Side-chain recognition between a minibinder and cytochrome b562

The target was cytochrome b562 from Marinomonas: MYKRLFIGALATFAISTNVMAHGACEARPLHDDMVGIQKKLKAMSGSLKSGDNEQAAINVEQVITLFKNAREQTPYLFVEKKLSGDELAKEMAEYQSVIDDTIVVFTSLETALENNDSAKIKSLMGQIGKQKHIGHSNFKADC

The starting design was a minibinder of 79 residues: MTEEEIRELMEVFSEEKYRELGEKFVEEAKKIEEMNLDLLEIYEILKKALGKGISSEERKLLLDAILVFYKILKRREAQ

The two are predicted to dock like this:
Amino acid sequence: MYKRLFIGALATFAISTNVMAHGACEARPLHDDMVGIQKKLKAMSGSLKSGDNEQAAINVEQVITLFKNAREQTPYLFVEKKLSGDELAKEMAEYQSVIDDTIVVFTSLETALENNDSAKIKSLMGQIGKQKHIGHSNFKADC
Amino acid sequence: MTEEEIRELMEVFSEEKYRELGEKFVEEAKKIEEMNLDLLEIYEILKKALGKGISSEERKLLLDAILVFYKILKRREAQ
């Protein structure tokens, strides 16, 4: 049961160098959201290393906003596969479910940062790492 | 849950076509509001209770309502 959930149900969006190298992917709004998310996650990591949980929470809030924007975009993989009709709707629902799971994890992290709850921060950072791995497995496309 | 808290949740479902979903949300939220759950637990419970057979827009509203509900619960803790 849970092995399927880690592989099939939880996904982290992959921002990869391959996406940055392809012009069609760079022109899509989802690509811009993913680049922005990567930048804010790097800023968050820097804030955590310097012990600045307040700034880290600000970075997390910005990440949440970008994930909410990404939720409304169609992944390039679905365009590449020429999905339409019921197939597109099904794949979009799965994509949006992964985004929603991710937003909930980051919202929990924002709260933990605001409360300086070091144990919860550590646990949630581990969950984010697992979601990133699942996202690479499920939604990455050659772009 | 206070009338003000219920109103805050129902504002997520302000359009008439979502009124029934909003009322179901409040009903389910009332069942768990005293259980001292974290956000991930709240999300999984409410998604399971309300997330089947709903549209893409309704799923968006469900997430928004879950986040508002969590904010309400955190305000209670701060008081």

Every structure and binding verdict here was a prediction from a modeled interface, not a measurement.

The first variant made the change K60->D in helix 4 of the binder, and the predicted verdict was strongly detrimental. K60 had lain at the edge of contact with target R71 and E72. Aspartate is shorter and opposite in charge, so repulsion from E72 was a plausible cause, although the variant could not be placed reliably on the target. The starting design remained the baseline.

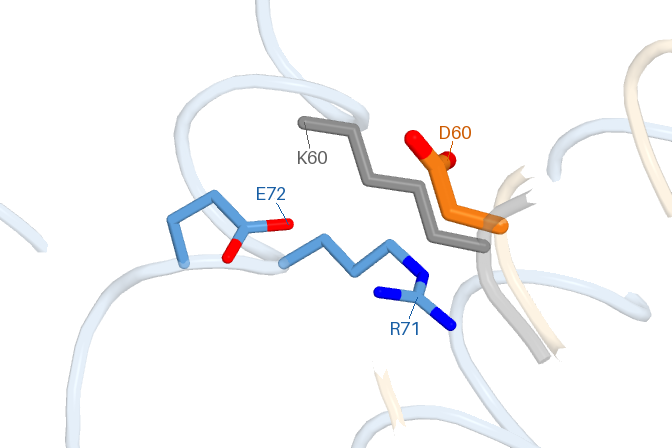
K60->D beside target R71 and E72, with the old side chain in gray, the new one in orange and target residues in blue. The close-ups each come from a single predicted structure, whose polar contacts are dashed; the text counts only contacts that most of the models share.

According to the prediction, the variant with L39->P and L40->E bound far more weakly than the baseline. In binder helix 3, L39 had rested against target V104 and T107, and L40 against V104 and V105. No dependable binding arrangement emerged afterward. Proline can distort a helix and glutamate is costly to bury against valines, so either change could have been responsible. Both were dropped.

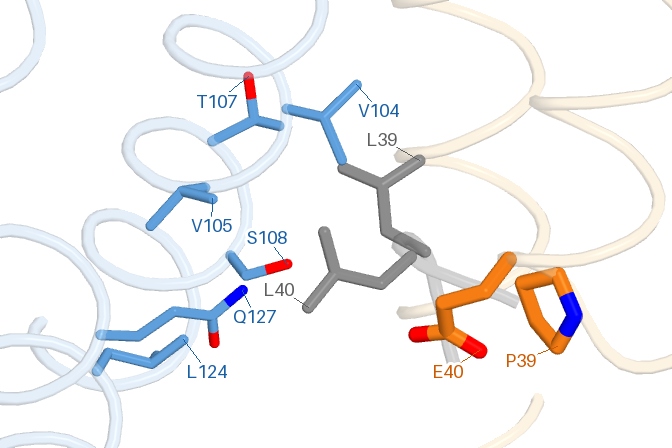
L39->P and L40->E, with target V104, V105, T107 and S108.

Following K47->E and S56->H, predicted affinity fell sharply relative to the baseline. Binder K47 had formed a salt bridge with target D101, and binder S56 a hydrogen bond with target Q96, whereas the variant had no well-defined position on the target. Glutamate would have turned an attraction to D101 into a repulsion, but its effect could not be separated from that of the bulkier histidine. Neither was kept.

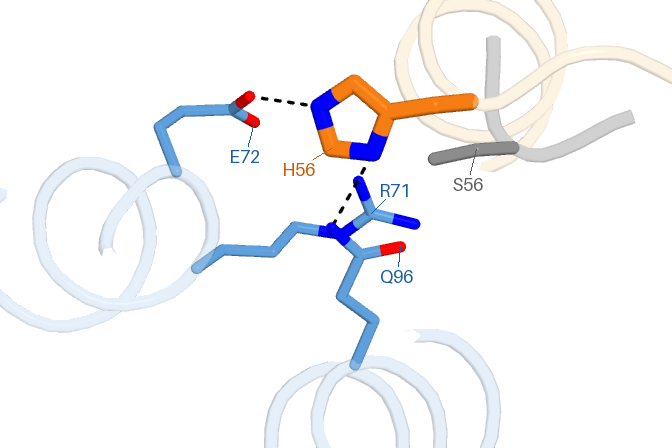
S56->H, with target R71, E72 and Q96.

The computed consequence of D38->N with R59->H was greatly weakened binding. Binder loop residue 38 only grazed target K120, whether as aspartate or asparagine. In helix 4, R59 had packed against target A93 and hydrogen-bonded to Q96, while lying near the like charge of R71. Histidine retained only a marginal contact with R71, against which binder K60 now packed. The lost reach of arginine may have outweighed any relief from repulsion, though the loop change could also have contributed. The baseline stood.

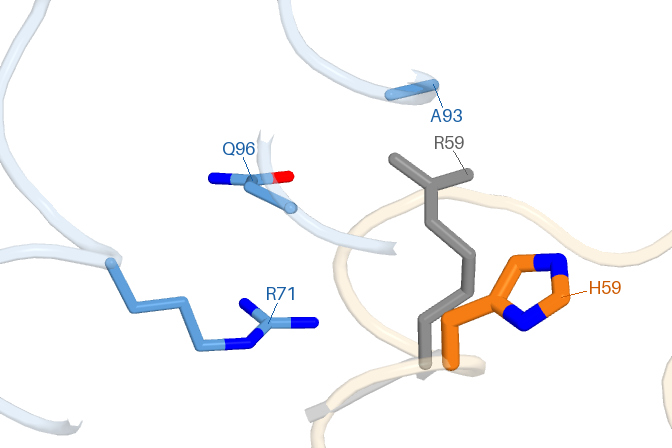
R59->H, with target R71, A93 and Q96.

As a result of Y43->E and L67->A, predicted affinity was lost. Binder Y43 had lain across target D100, D101 and V104, hydrogen-bonding to both the side chain and backbone of D101, while binder L67 covered target T107. The variant bound in a different arrangement, with E43 against target Q62 and T65, hydrogen-bonded to the latter, and A67 against target K68. Removing two large side chains and presenting an acid to an acidic patch probably made the original site less attractive. The pair was discarded.

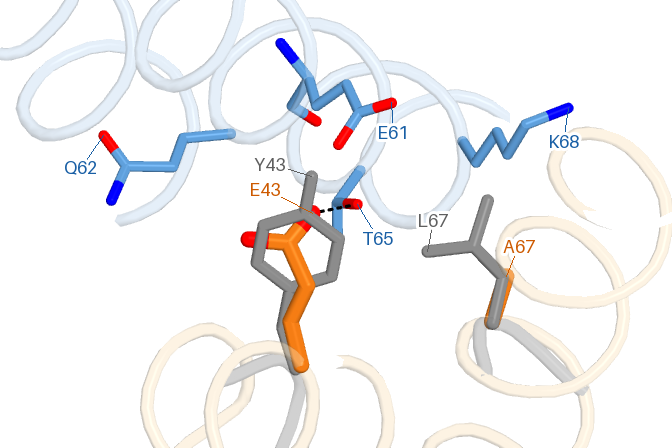
Y43->E and L67->A near target E61, Q62, T65 and K68, with the old binder superimposed on the new pose.

Within binder helix 4, R59->H together with L67->F disfavored binding in the model. H59 exchanged the arginine's contacts with target A93 and Q96 for packing against S97 and D100 and a hydrogen bond to D100. F67 reached target I103 as well as T107. Elsewhere, binder K47, S56 and K60 gained contacts with target S97, A93 and R71, respectively, and binder E44 was no longer close to the like charge of target D101. However, binder L40 lost its packing against target V104, as did binder Y43 against target D100. The new contacts apparently did not repay the disturbance along helix 3, and the baseline was retained.

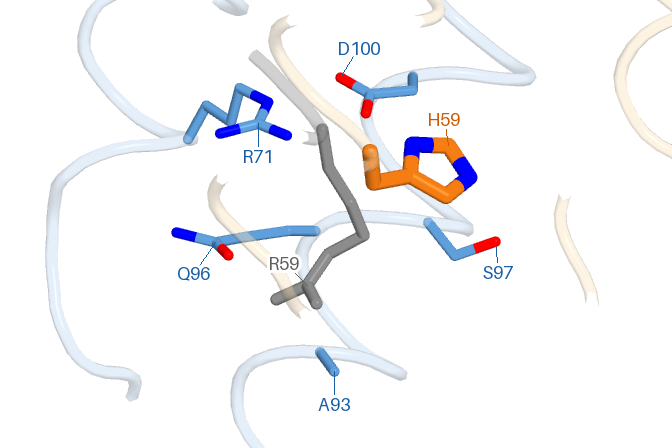
R59->H, with target R71, A93, Q96, S97 and D100.

The K74->R variant was assessed next, and the predicted verdict was beneficial. Lysine at this position in binder helix 4 had scarcely reached target T111. Arginine packed against it and formed a salt bridge with target E114, while binder Y70 gained a hydrogen bond to T111. The broad guanidinium group, well suited to pairing with a carboxylate, seemed to secure this end of the interface. The variant became the baseline.

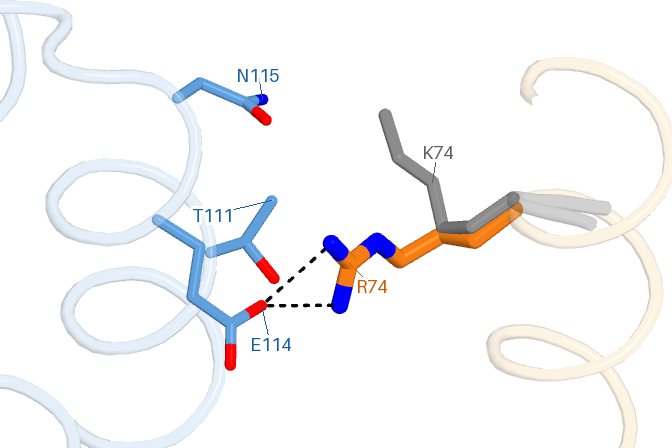
K74->R, with target T111, E114 and N115.

The variant carrying K47->R and L67->M was predicted to bind much less well than the new baseline. Binder R47 made only glancing contact with target D101, where lysine had formed a salt bridge. M67 added target V104 to the existing contact with T107, but binder Y70 lost both its packing against T107 and its hydrogen bond to target T111. Preserving charge and hydrophobicity apparently did not preserve the fit, and neither change was carried forward.

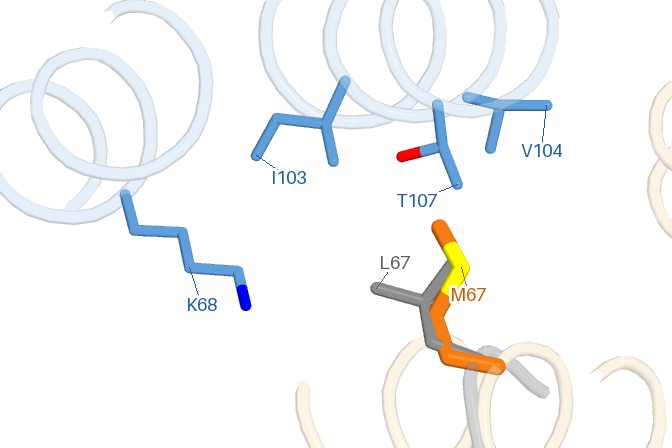
L67->M, with target K68, I103, V104 and T107.

After I45->V, computed affinity stayed about level with the baseline. Neither side chain at this position in binder helix 3 made a lasting contact with the target. Binder L40 ceased to pack against target V105, at no evident cost. The baseline kept its isoleucine.

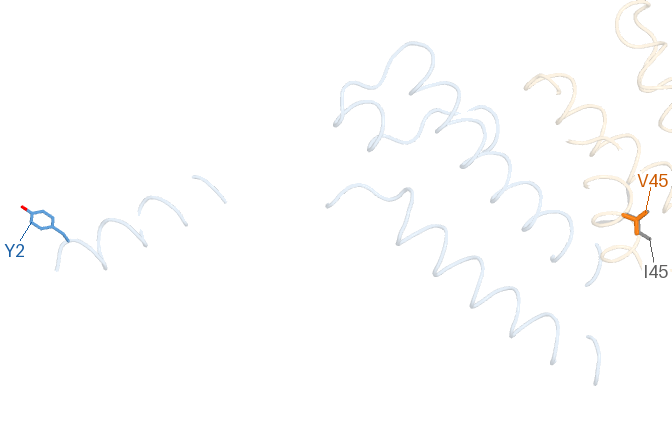
I45->V, with target Y2.

The predicted consequence of L63->N was severely weakened binding. L63, in binder helix 4, had packed against target D100 and I103, and with asparagine the model found no convincing complex. Asparagine is close to leucine in size, but its amide needs hydrogen-bond partners when removed from water. This single change therefore suggested that the site depended on nonpolar packing, and leucine stayed.

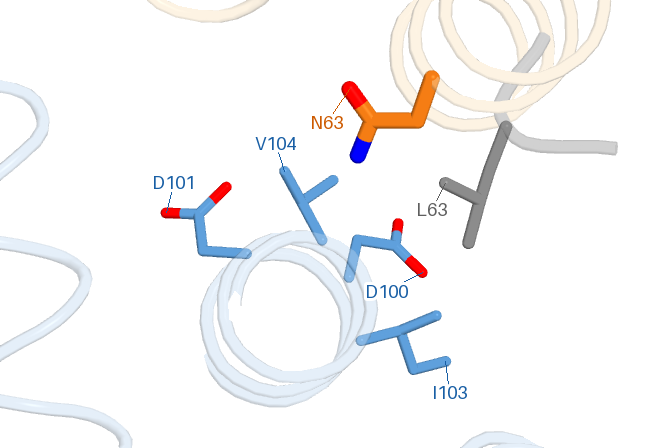
L63->N, with target D100, D101, I103 and V104.

Through L40->I and S56->P, the binder gained predicted affinity. Where binder L40 had packed against target V104 and V105, isoleucine lightly brushed a wider patch that also included S108, L124 and Q127. Proline gave up the hydrogen bond from binder S56 to target Q96 and made no persistent contact, while binder R74 gained a hydrogen bond to target T111. The local contacts did not readily explain the improvement. A branched isoleucine or a rigid proline might have adjusted how the helices sat, but neither was tested alone. Both joined R74 in the baseline.

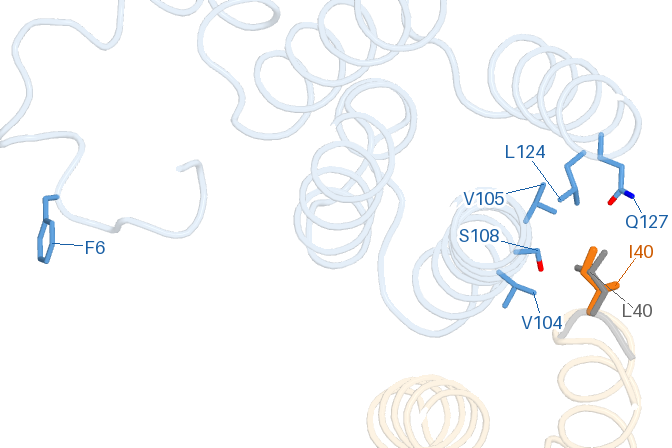
L40->I, with target F6, V104, V105, S108, L124 and Q127.

N36->G, in a binder loop, had an essentially neutral influence on modeled binding. Neither residue engaged the target steadily, which was consistent with the side chain being dispensable for recognition. The change was not adopted.

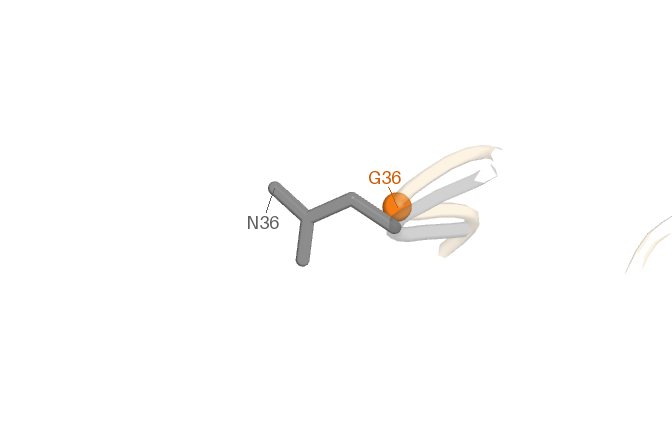
N36->G, with no target residue near enough to be drawn.

For the E77->A variant, the computed verdict was inconsequential. This position late in binder helix 4 had no sustained target contact before or after, so removing its charge presumably mattered little to the interface. The baseline was unchanged.

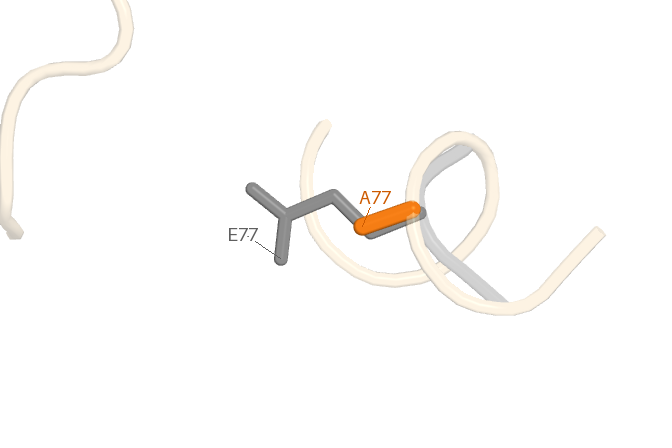
E77->A, with no target residue within drawing range.

According to the prediction, the E34->N variant bound about as well as the baseline. The binder loop residue held no stable contact in either form. Binder I40 and E44 gained packing against target Y2, but these additions brought no clear advantage, and the change was left behind.

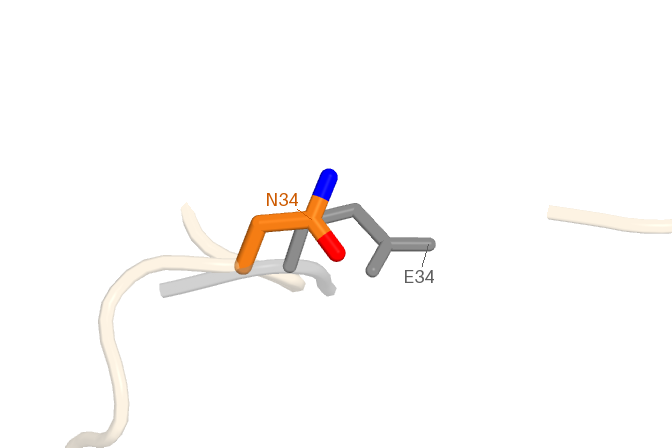
E34->N, with no target residue close enough to appear.

Following K60->Y and A65->M, expected affinity dropped far below that of the baseline. Binder K60 had by now been packing against both target R71 and E72, and tyrosine kept only R71. Binder R59 also came close to the like charge of R71, while binder position 65 had no regular target contact as either alanine or methionine. Loss of a positive charge near E72 would fit both this result and that of K60->D, although methionine could have disturbed the binder internally. Both changes were rejected.

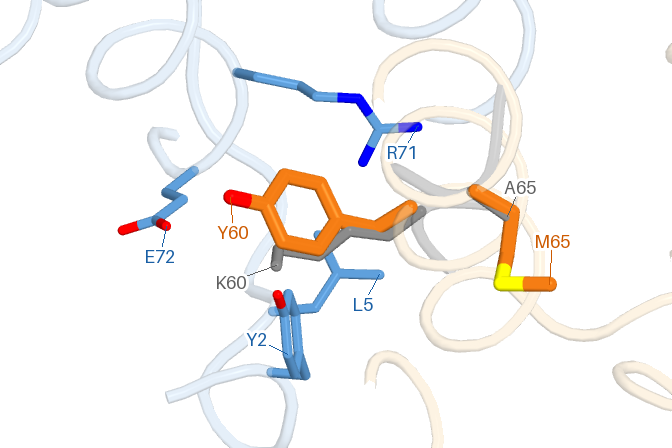
K60->Y and A65->M, with target Y2, L5, R71 and E72.

The modeled consequence of I40->L with L67->V was much weaker binding. Leucine at binder position 40 replaced the light contacts of isoleucine with packing against target V104 and V105, but the shorter V67 hardly reached target T107. Binder Y43 lost its packing against target D100, binder R74 lost its hydrogen bond to target T111 and its salt bridge with E114, and binder R59 approached target R71. Two modest changes thus appeared to unsettle much of the interface, with the share of each unresolved. Neither was retained.

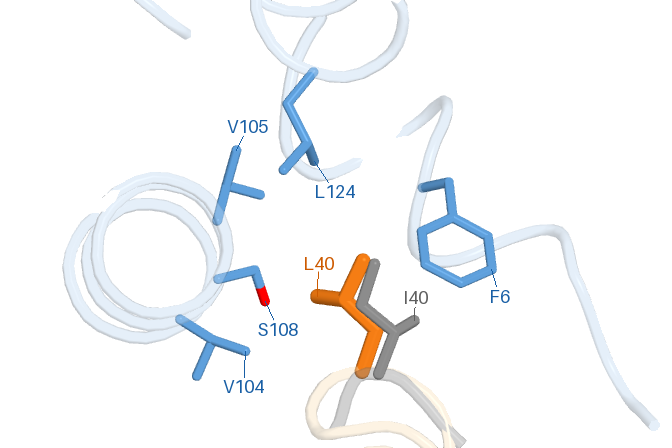
I40->L near target F6, V104, V105, S108 and L124, with the old binder superimposed on the new pose.

The best design combined L40->I, S56->P and K74->R. It had a confidently modeled interface and was predicted to bind far better than the starting design.

Its sequence was: MTEEEIRELMEVFSEEKYRELGEKFVEEAKKIEEMNLDLIEIYEILKKALGKGISPEERKLLLDAILVFYKILRRREAQ

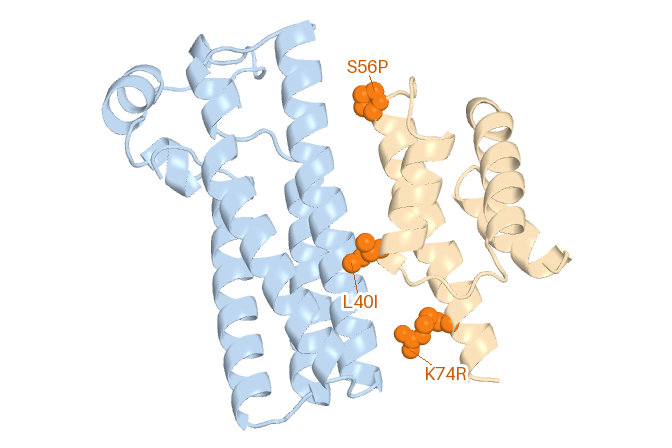
The final complex, with the target in pale blue, the binder in pale orange and the side chains from L40->I, S56->P and K74->R as orange spheres.

The predictions favored a binder that laid helices 3 and 4 over the target's helical surface from D100 to E114. At the center, they favored nonpolar side chains of the right reach: binder L39 against target V104 and T107, L63 against D100, and L67 against T107. Binder Y43 supplied both aromatic packing and hydrogen bonds around target D101, and binder Y70 packed against target T107 while hydrogen-bonding to T111. Complementary charges surrounded this center, with binder K47 paired with target D101, binder D38 with target K120, and binder K60 lying against target R71 and E72. Binder R74, meeting target T111 and E114, was the only gain traced to a single change, whereas I40 and P56 were favored as a pair.

The clearest things to avoid in the binder were an acid at position 60 and a polar amide at 63. Every variant that replaced L39, Y43, K47, R59 or L67 also had weaker predicted binding, even when the replacement was conservative, though each carried a second change. Changes at binder positions 34, 36, 45 and 77, which lacked steady target contacts, made little difference. Overall, the predictions favored preserving the central packing while improving the polar pairing at its edge.